Reshaping a minibinder for a winged helix-turn-helix regulator

The target was a winged helix-turn-helix transcriptional regulator from Pseudomonadota. Its site was a mostly helical surface, with aliphatic and aromatic side chains among charged ones.

Target sequence: MKSEQALETCLCMDLRAAAHRLTQLYDEAMAASGVSVTQFSQLHKLLTMDNPNLKDLAEVTGLDRSTLGRNIRVLEKKGLVTMQVGEDARSKNIQVTAKGKTVFKEAAPHWYAVQANLKDRIGEQGRNQLNHLLGELIGAAS

Starting binder, 85 residues: HEEEEEEEEEEEELLRKLDKLDTLILFYEGVLEVIVRLIEKAEKDGNSSKLKSLVNDFVEFLAEYEEVLEEKRRVEAELAKVRAQ

Structure prediction before any mutation:
């Protein structure tokens, strides 16, 4: 690559472009399982959390409640989660259904296959550098 | 009676926790099976860098799997105590 002087690219937009393309890669690999990588990630978080509600999930994911609410409604419409009224009638707890657990388990091999290929592509040294740089960028935004 | 309701709520919570742990166990077993198959392929292909990465993943996922198994044992013991009351 030889170049005339080019404008410096925006880190935010570069990261968003990369995330978008990776999301497409995962979603394509997981399409037969009936979930997106986002839905798979949400099912995983729900399975590891103790009786979560939308507030709890928003705190862990960094997504606002309205975006999360729409995402959870899509999972509910697919039969993958249900909403239960907790002790506080204004809050509802989210439970993964039997179908959601089955889909989550069936999607896991496809998810891992993409993980393995990406790790192989960037190498161990590249992975370490990427993790470090992402940590620095997340820390600066805190 | 408040004591009976508290014991029933505790038991139900432990049962829900066991169900989540069982799902995670199946997730880890599924991922570990895939890793083994990919290791075997990498060995046949002579792909040393991919083999190293896959073995590292196997060790990490196995450790997490064992933690879930241990947590399941702890929750089962707690459930037994609640039921003995």
């Amino acid at each position: 690559m030889k170049s005339e002087q080019a404008l410096e690219t925006c880190l935010c937009m570069d990261l968003r472009a990369a995330a978008h393309r990776l999301t497409q890669l995962y979603d394509e690999a997981m399409a037969a399982s009936g979930v997106s990588v986002t839905q798979f990630s949400q099912l995983h978080k729900l399975l590891t959390m103790d009786n979560p509600n939308l507030k709890d999930l928003a705190e862990v994911t960094g997504l606002d409640r309205s975006t999360l609410g729409r995402n959870i409604r899509v999972l509910e419409k697919k039969g993958l989660v249900t909403m239960q009224v907790g002790e506080d009638a204004r809050s509802k707890n989210i439970q993964v259904t039997a179908k959601g657990k089955t889909v989550f388990k069936e999607a896991a091999p496809h998810w891992y296959a993409v993980q393995a290929n990406l790790k192989d592509r960037i190498g161990e040294q590249g992975r370490n550098q990427l993790n470090h740089l992402l940590g620095e960028l997340i820390g600066a935004a805190s | 009676h408040e004591e009976e309701e508290e014991e029933e709520e505790e038991e139900e919570e432990l049962l829900r926790k066991l169900d989540k742990l069982d799902t995670l166990i199946l997730f880890y077993e599924g991922v570990l099976e895939v890793i083994v198959r990919l290791i075997e392929k990498a060995e046949k292909d002579g792909n040393s860098s991919k083999l190293k990465s896959l073995v590292n993943d196997f060790v990490e996922f196995l450790a997490e799997y064992e933690e879930v198994l241990e947590e399941k044992r702890r929750v089962e013991a707690e459930l037994a105590k609640v039921r003995a009351q």

All structures and binding changes here were computed, and none was confirmed by measurement.

The binder's first helix ran from target L47 past F104 and A108 to Y112. Its second helix met target W111, Y112, K119 and D120. Each design was made from the best so far, the incumbent.

The first design was T23D+F61Y. Binder T23, in the first helix, lay against target L47 and K101, and binder F61, in the second, against target W111 and Y112. In the prediction, the pair seemed highly unfavorable to binding. No reliable pose emerged, but added polarity may have suited these largely greasy contacts poorly.

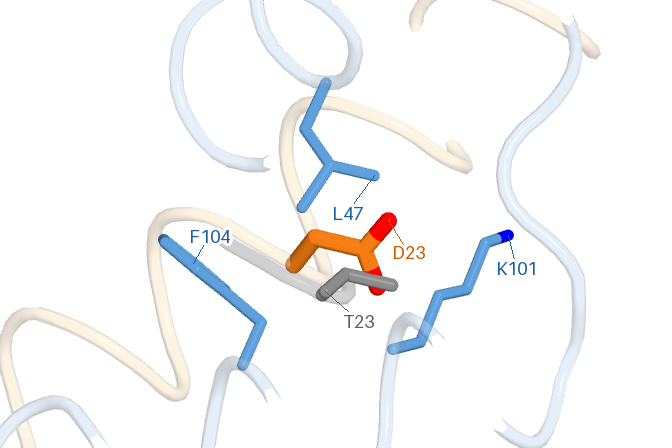
T23D beside target L47, K101 and F104, with the old side chain gray, the new one orange and target residues blue. These views use one predicted model apiece and draw its polar contacts as dashes; a bond that most other predictions lack is treated as absent in the text.

K20N changed a first-helix lysine that touched target L47 and hydrogen-bonded to the backbone of L46 and M49. Engineered into the incumbent, it tightened predicted binding and was kept. The asparagine still touched target L47 and now hydrogen-bonded to K101. A neutral amide probably made a better neighbor for that lysine than another positive charge.

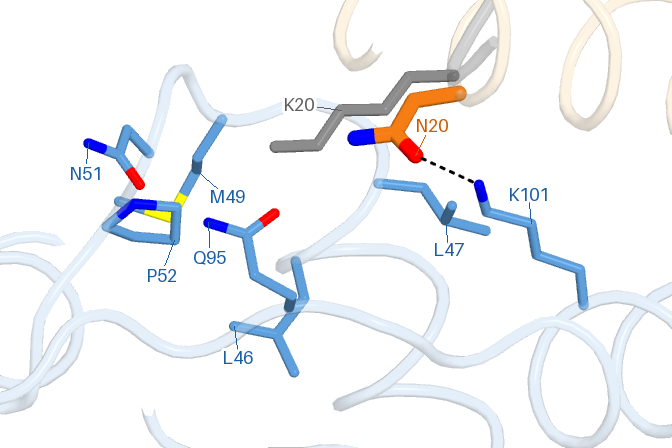
K20N beside target L46, L47, M49 and K101.

E13F+N20E+L24G+I35S spanned the first helix. Binder E13 grazed target N51, N20 met target L47 and K101, L24 rested on target L47 and T48, and I35 on target Y112. The variant was predicted to bind far less strongly. It had no dependable pose, though stripping two hydrophobic side chains and putting glycine in a helix were plausible causes.

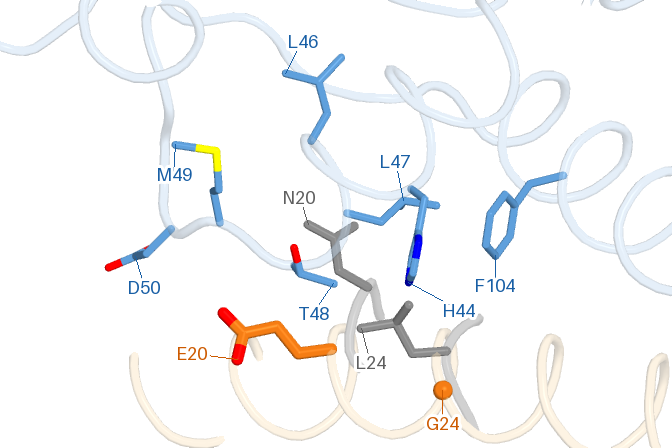
N20E+L24G beside target L47, T48 and F104.

Next came E13R+G30L+I35V+K50F. Binder E13 skimmed target N51, G30 had no lasting contact, I35 met target Y112, and second-helix K50 met target D120. Grafting these onto the incumbent improved its modelled grip, and all four stayed. R13 formed a salt bridge with target D50, L30 reached target K105, V35 retained target Y112, and F50 covered target A116 and D120. Charge pairing and extra packing could both have helped, but neither was isolated.

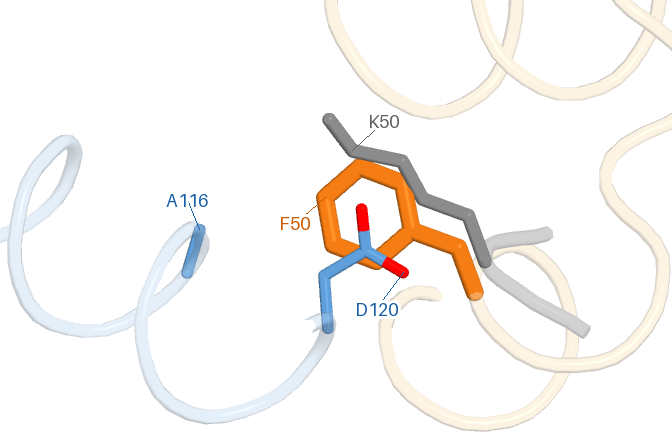
K50F beside target A116 and D120.

R13H+V35I+S53Q+L54H altered the arginine paired with target D50, the valine on target Y112, and two second-helix residues that brushed target K119 (S53) or Y112 and A116 (L54). Relative to the incumbent, it was predicted to bind worse. H13 hydrogen-bonded to target D50, I35 stayed on target Y112, and H54 made little contact. Q53 hydrogen-bonded to target D120 and the E124 backbone, perhaps too little to offset losing the salt bridge and binder F50's contact with target A116.

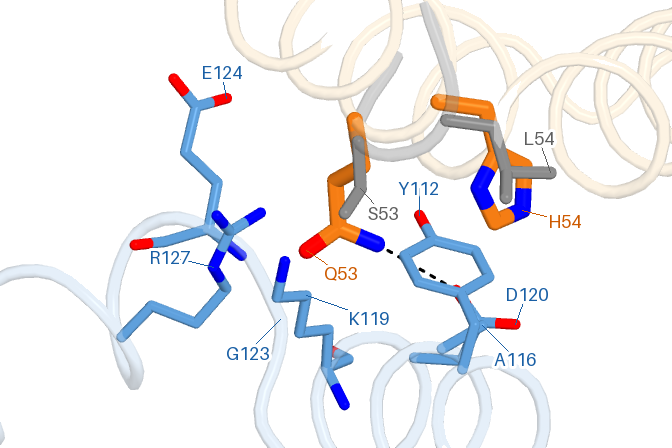
S53Q+L54H beside target A116, K119, D120 and E124.

F27Y+V31F changed the middle of the first helix, where F27 sat against target F104, A108 and W111, and V31 against target A108 and Y112. The pair seemed very damaging to computed binding. No trustworthy pose remained, and a ring in place of valine may have crowded the interface.

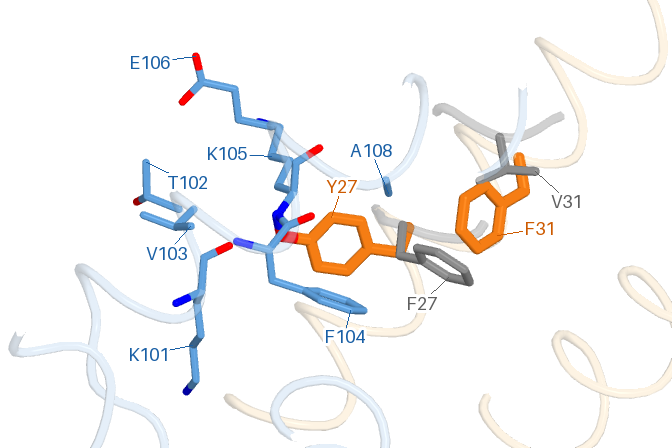
F27Y+V31F beside target F104, K105 and A108.

F27Y+V31I revisited the same two residues around target A108. Built into the incumbent, it roughly preserved predicted binding and was not adopted. Y27 touched target F104 and A108, while I31 touched target A108, W111 and Y112. Since both designs carried Y27, the previous loss pointed to F31, probably through its bulk.

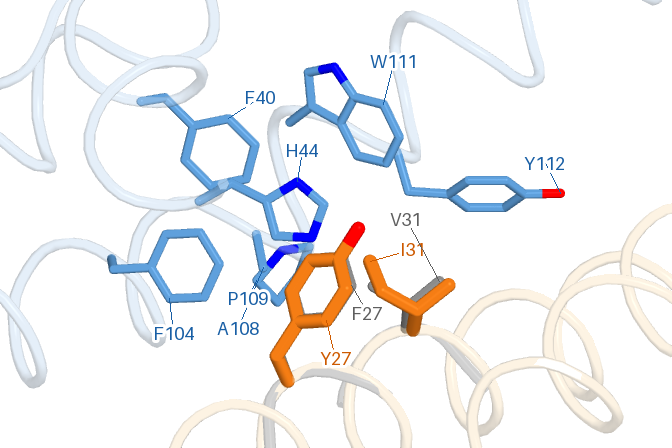
F27Y+V31I beside target F104, A108, W111 and Y112.

N20D+L38R replaced the asparagine bonded to target K101 and a first-helix leucine on target Y112. This variant was expected to bind much less strongly. D20 gained a salt bridge to target K101, but R38 met target A116 instead of Y112, and binder V31 and V34 each lost some packing. The lost hydrophobic contact may have outweighed the new charge pair.

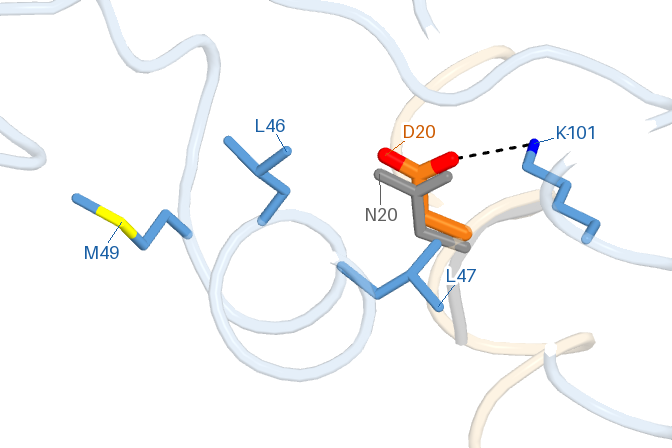
N20D beside target L47 and K101.

F27N changed only the ring lying on target F104, A108 and W111. Grafting it onto the incumbent greatly loosened the modelled grip. N27 reached only target F104, and binder T23, L30 and V34 also lost contacts. A short polar side chain apparently could not fill this hydrophobic patch.

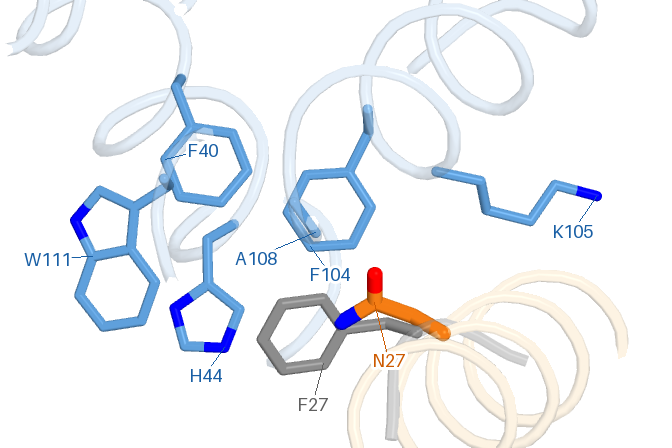
F27N beside target F104, A108 and W111.

L24A shortened the leucine nestled against target L47, T48 and F104. Relative to the incumbent, it was predicted to bind far worse. Alanine made no persistent contact with the target. Because alanine suits helices, lost packing was a likelier cause than a weakened helix.

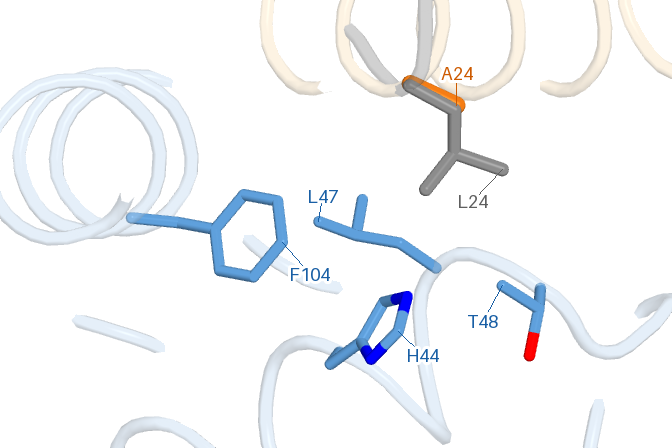
L24A beside target L47, T48 and F104.

F50T+D57M lay in the second helix. F50 covered target A116 and D120, while D57 hydrogen-bonded to target Y112 and paired with K119. In the model, the combination seemed strongly unfavorable to binding. T50 hydrogen-bonded to target D120 but left A116, and M57 touched target Y112, A116 and K119 without the polar bonds. Either loss could have been responsible.

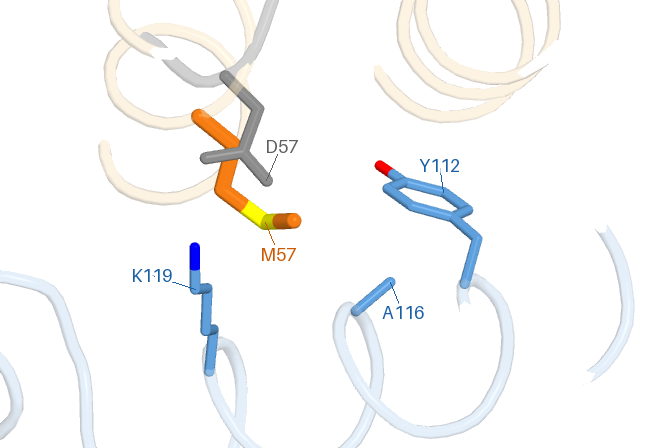
D57M beside target Y112, A116 and K119.

L18I swapped a first-helix residue that had no stable target contact. Engineered into the incumbent, it left predicted binding about the same and was set aside. Isoleucine also stayed clear of the target, which probably explained the indifference.

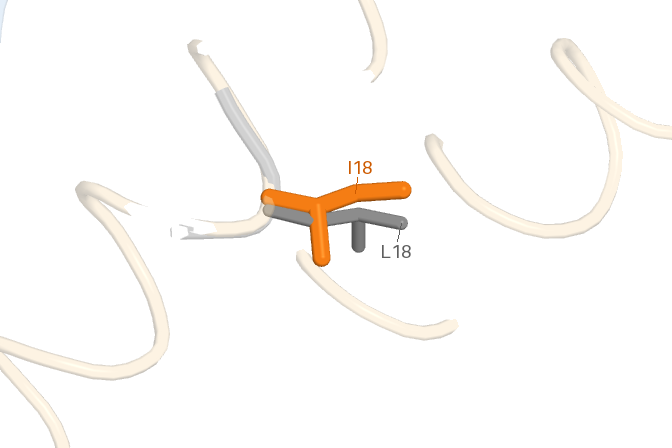
L18I, with no target residue near enough to draw.

R16F+D19L replaced two first-helix charges: R16 grazed target N51 and Q95, and D19 formed a salt bridge with target K101. The variant was computed to bind far less strongly. With no credible pose to inspect, the missing salt bridge was only a suspect.

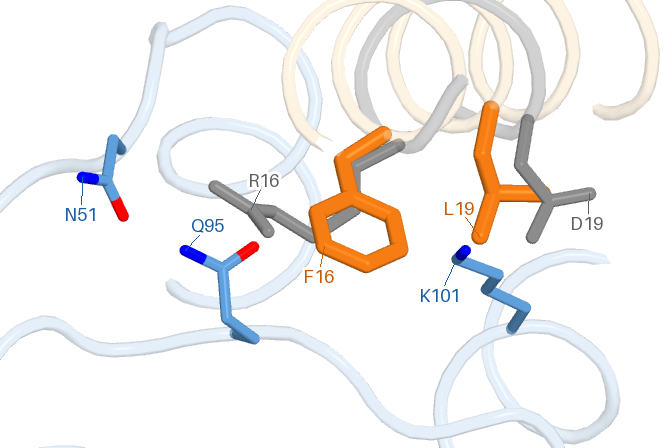
R16F+D19L laid onto the earlier design's pose, beside target N51, Q95 and K101.

L24N+F50L changed the leucine on target L47, T48 and F104 and the ring on target A116 and D120. Grafting them in sharply weakened the predicted grip. N24 traded its packing for a hydrogen bond to the target L47 backbone, and L50 touched only target D120. As with L24A, lost hydrophobic bulk was a likely cause, though F50L may have contributed.

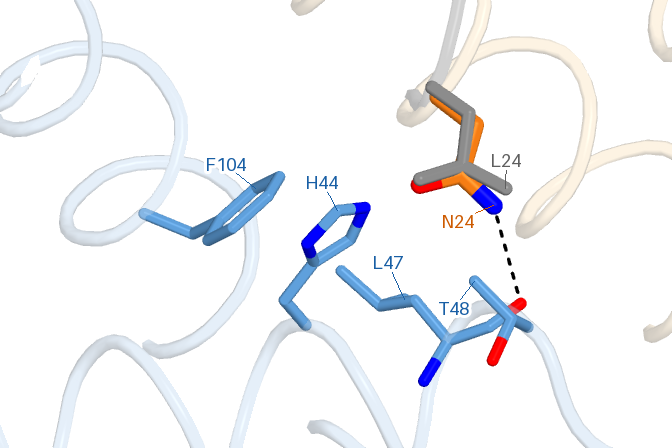
L24N beside target L47, T48 and F104.

L26E+F27M altered first-helix neighbors, L26 on target K105 and F27 on target F104, A108 and W111. Relative to the incumbent, it was predicted to bind better, and both mutations were kept. E26 still lay against target K105 and added a salt bridge, while M27 held target F104 and A108. The charge pair plausibly helped while methionine kept the patch hydrophobic, but neither was tried alone.

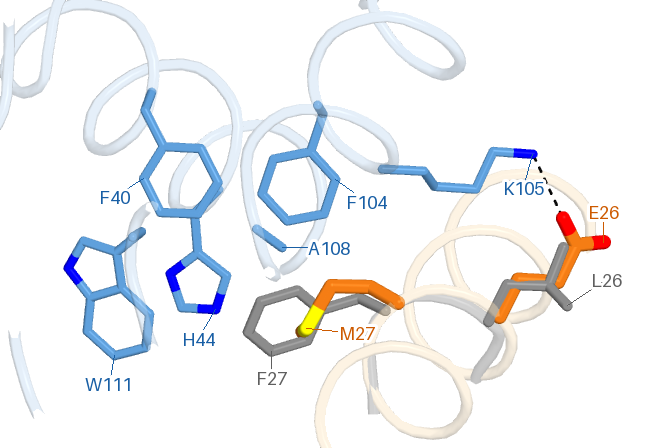
L26E+F27M beside target F104, K105, A108 and W111.

L30K changed the leucine one turn along, also on target K105. It seemed inconsequential for predicted binding and was not retained. K30 still touched target K105 despite their like charges, perhaps using its hydrocarbon stem as leucine had used its side chain.

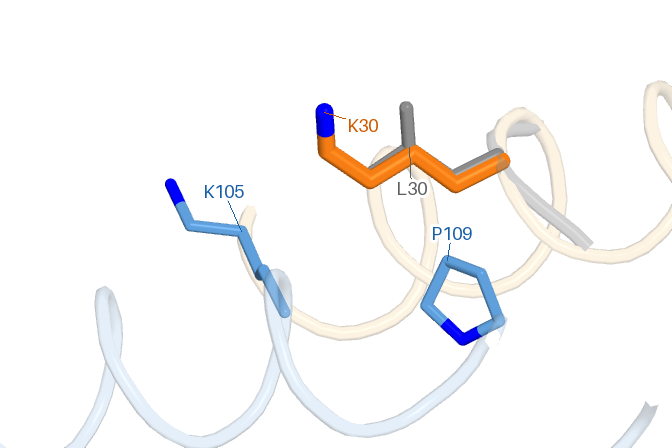
L30K beside target K105 and P109.

The best design was therefore E13R+K20N+L26E+F27M+G30L+I35V+K50F. It had a confidently modelled interface and was predicted to bind far better than the start.

Final sequence: HEEEEEEEEEEERLLRKLDNLDTLIEMYELVLEVVVRLIEKAEKDGNSSFLKSLVNDFVEFLAEYEEVLEEKRRVEAELAKVRAQ

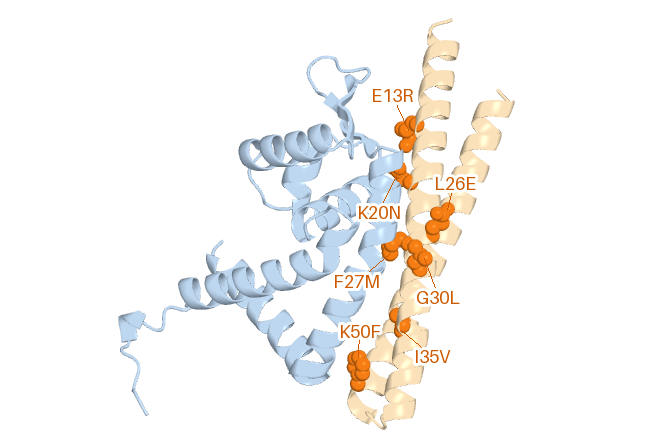
The final complex, with the target pale blue, the binder pale orange and side chains that differ from the start as orange spheres.

The predictions favored a hydrophobic stripe along the binder's first helix. The clearest evidence supported leucine at 24, against target L47, T48 and F104, and a sizeable, mostly nonpolar residue at 27, against target F104 and A108. Valine or isoleucine suited 31, with binder V34, V35, L38 and F61 completing the packing around target Y112.

Around that stripe, the favored designs matched target charges: R13 with target D50, D19 and neutral N20 with target K101, E26 with target K105, and D57 with target K119. Binder F50 added packing on target A116 and D120. Of these, only N20 was tested alone. The predictions argued against small or short polar residues at binder 24, asparagine at 27 and phenylalanine at 31, and more tentatively against buying a new polar bond at the cost of existing packing.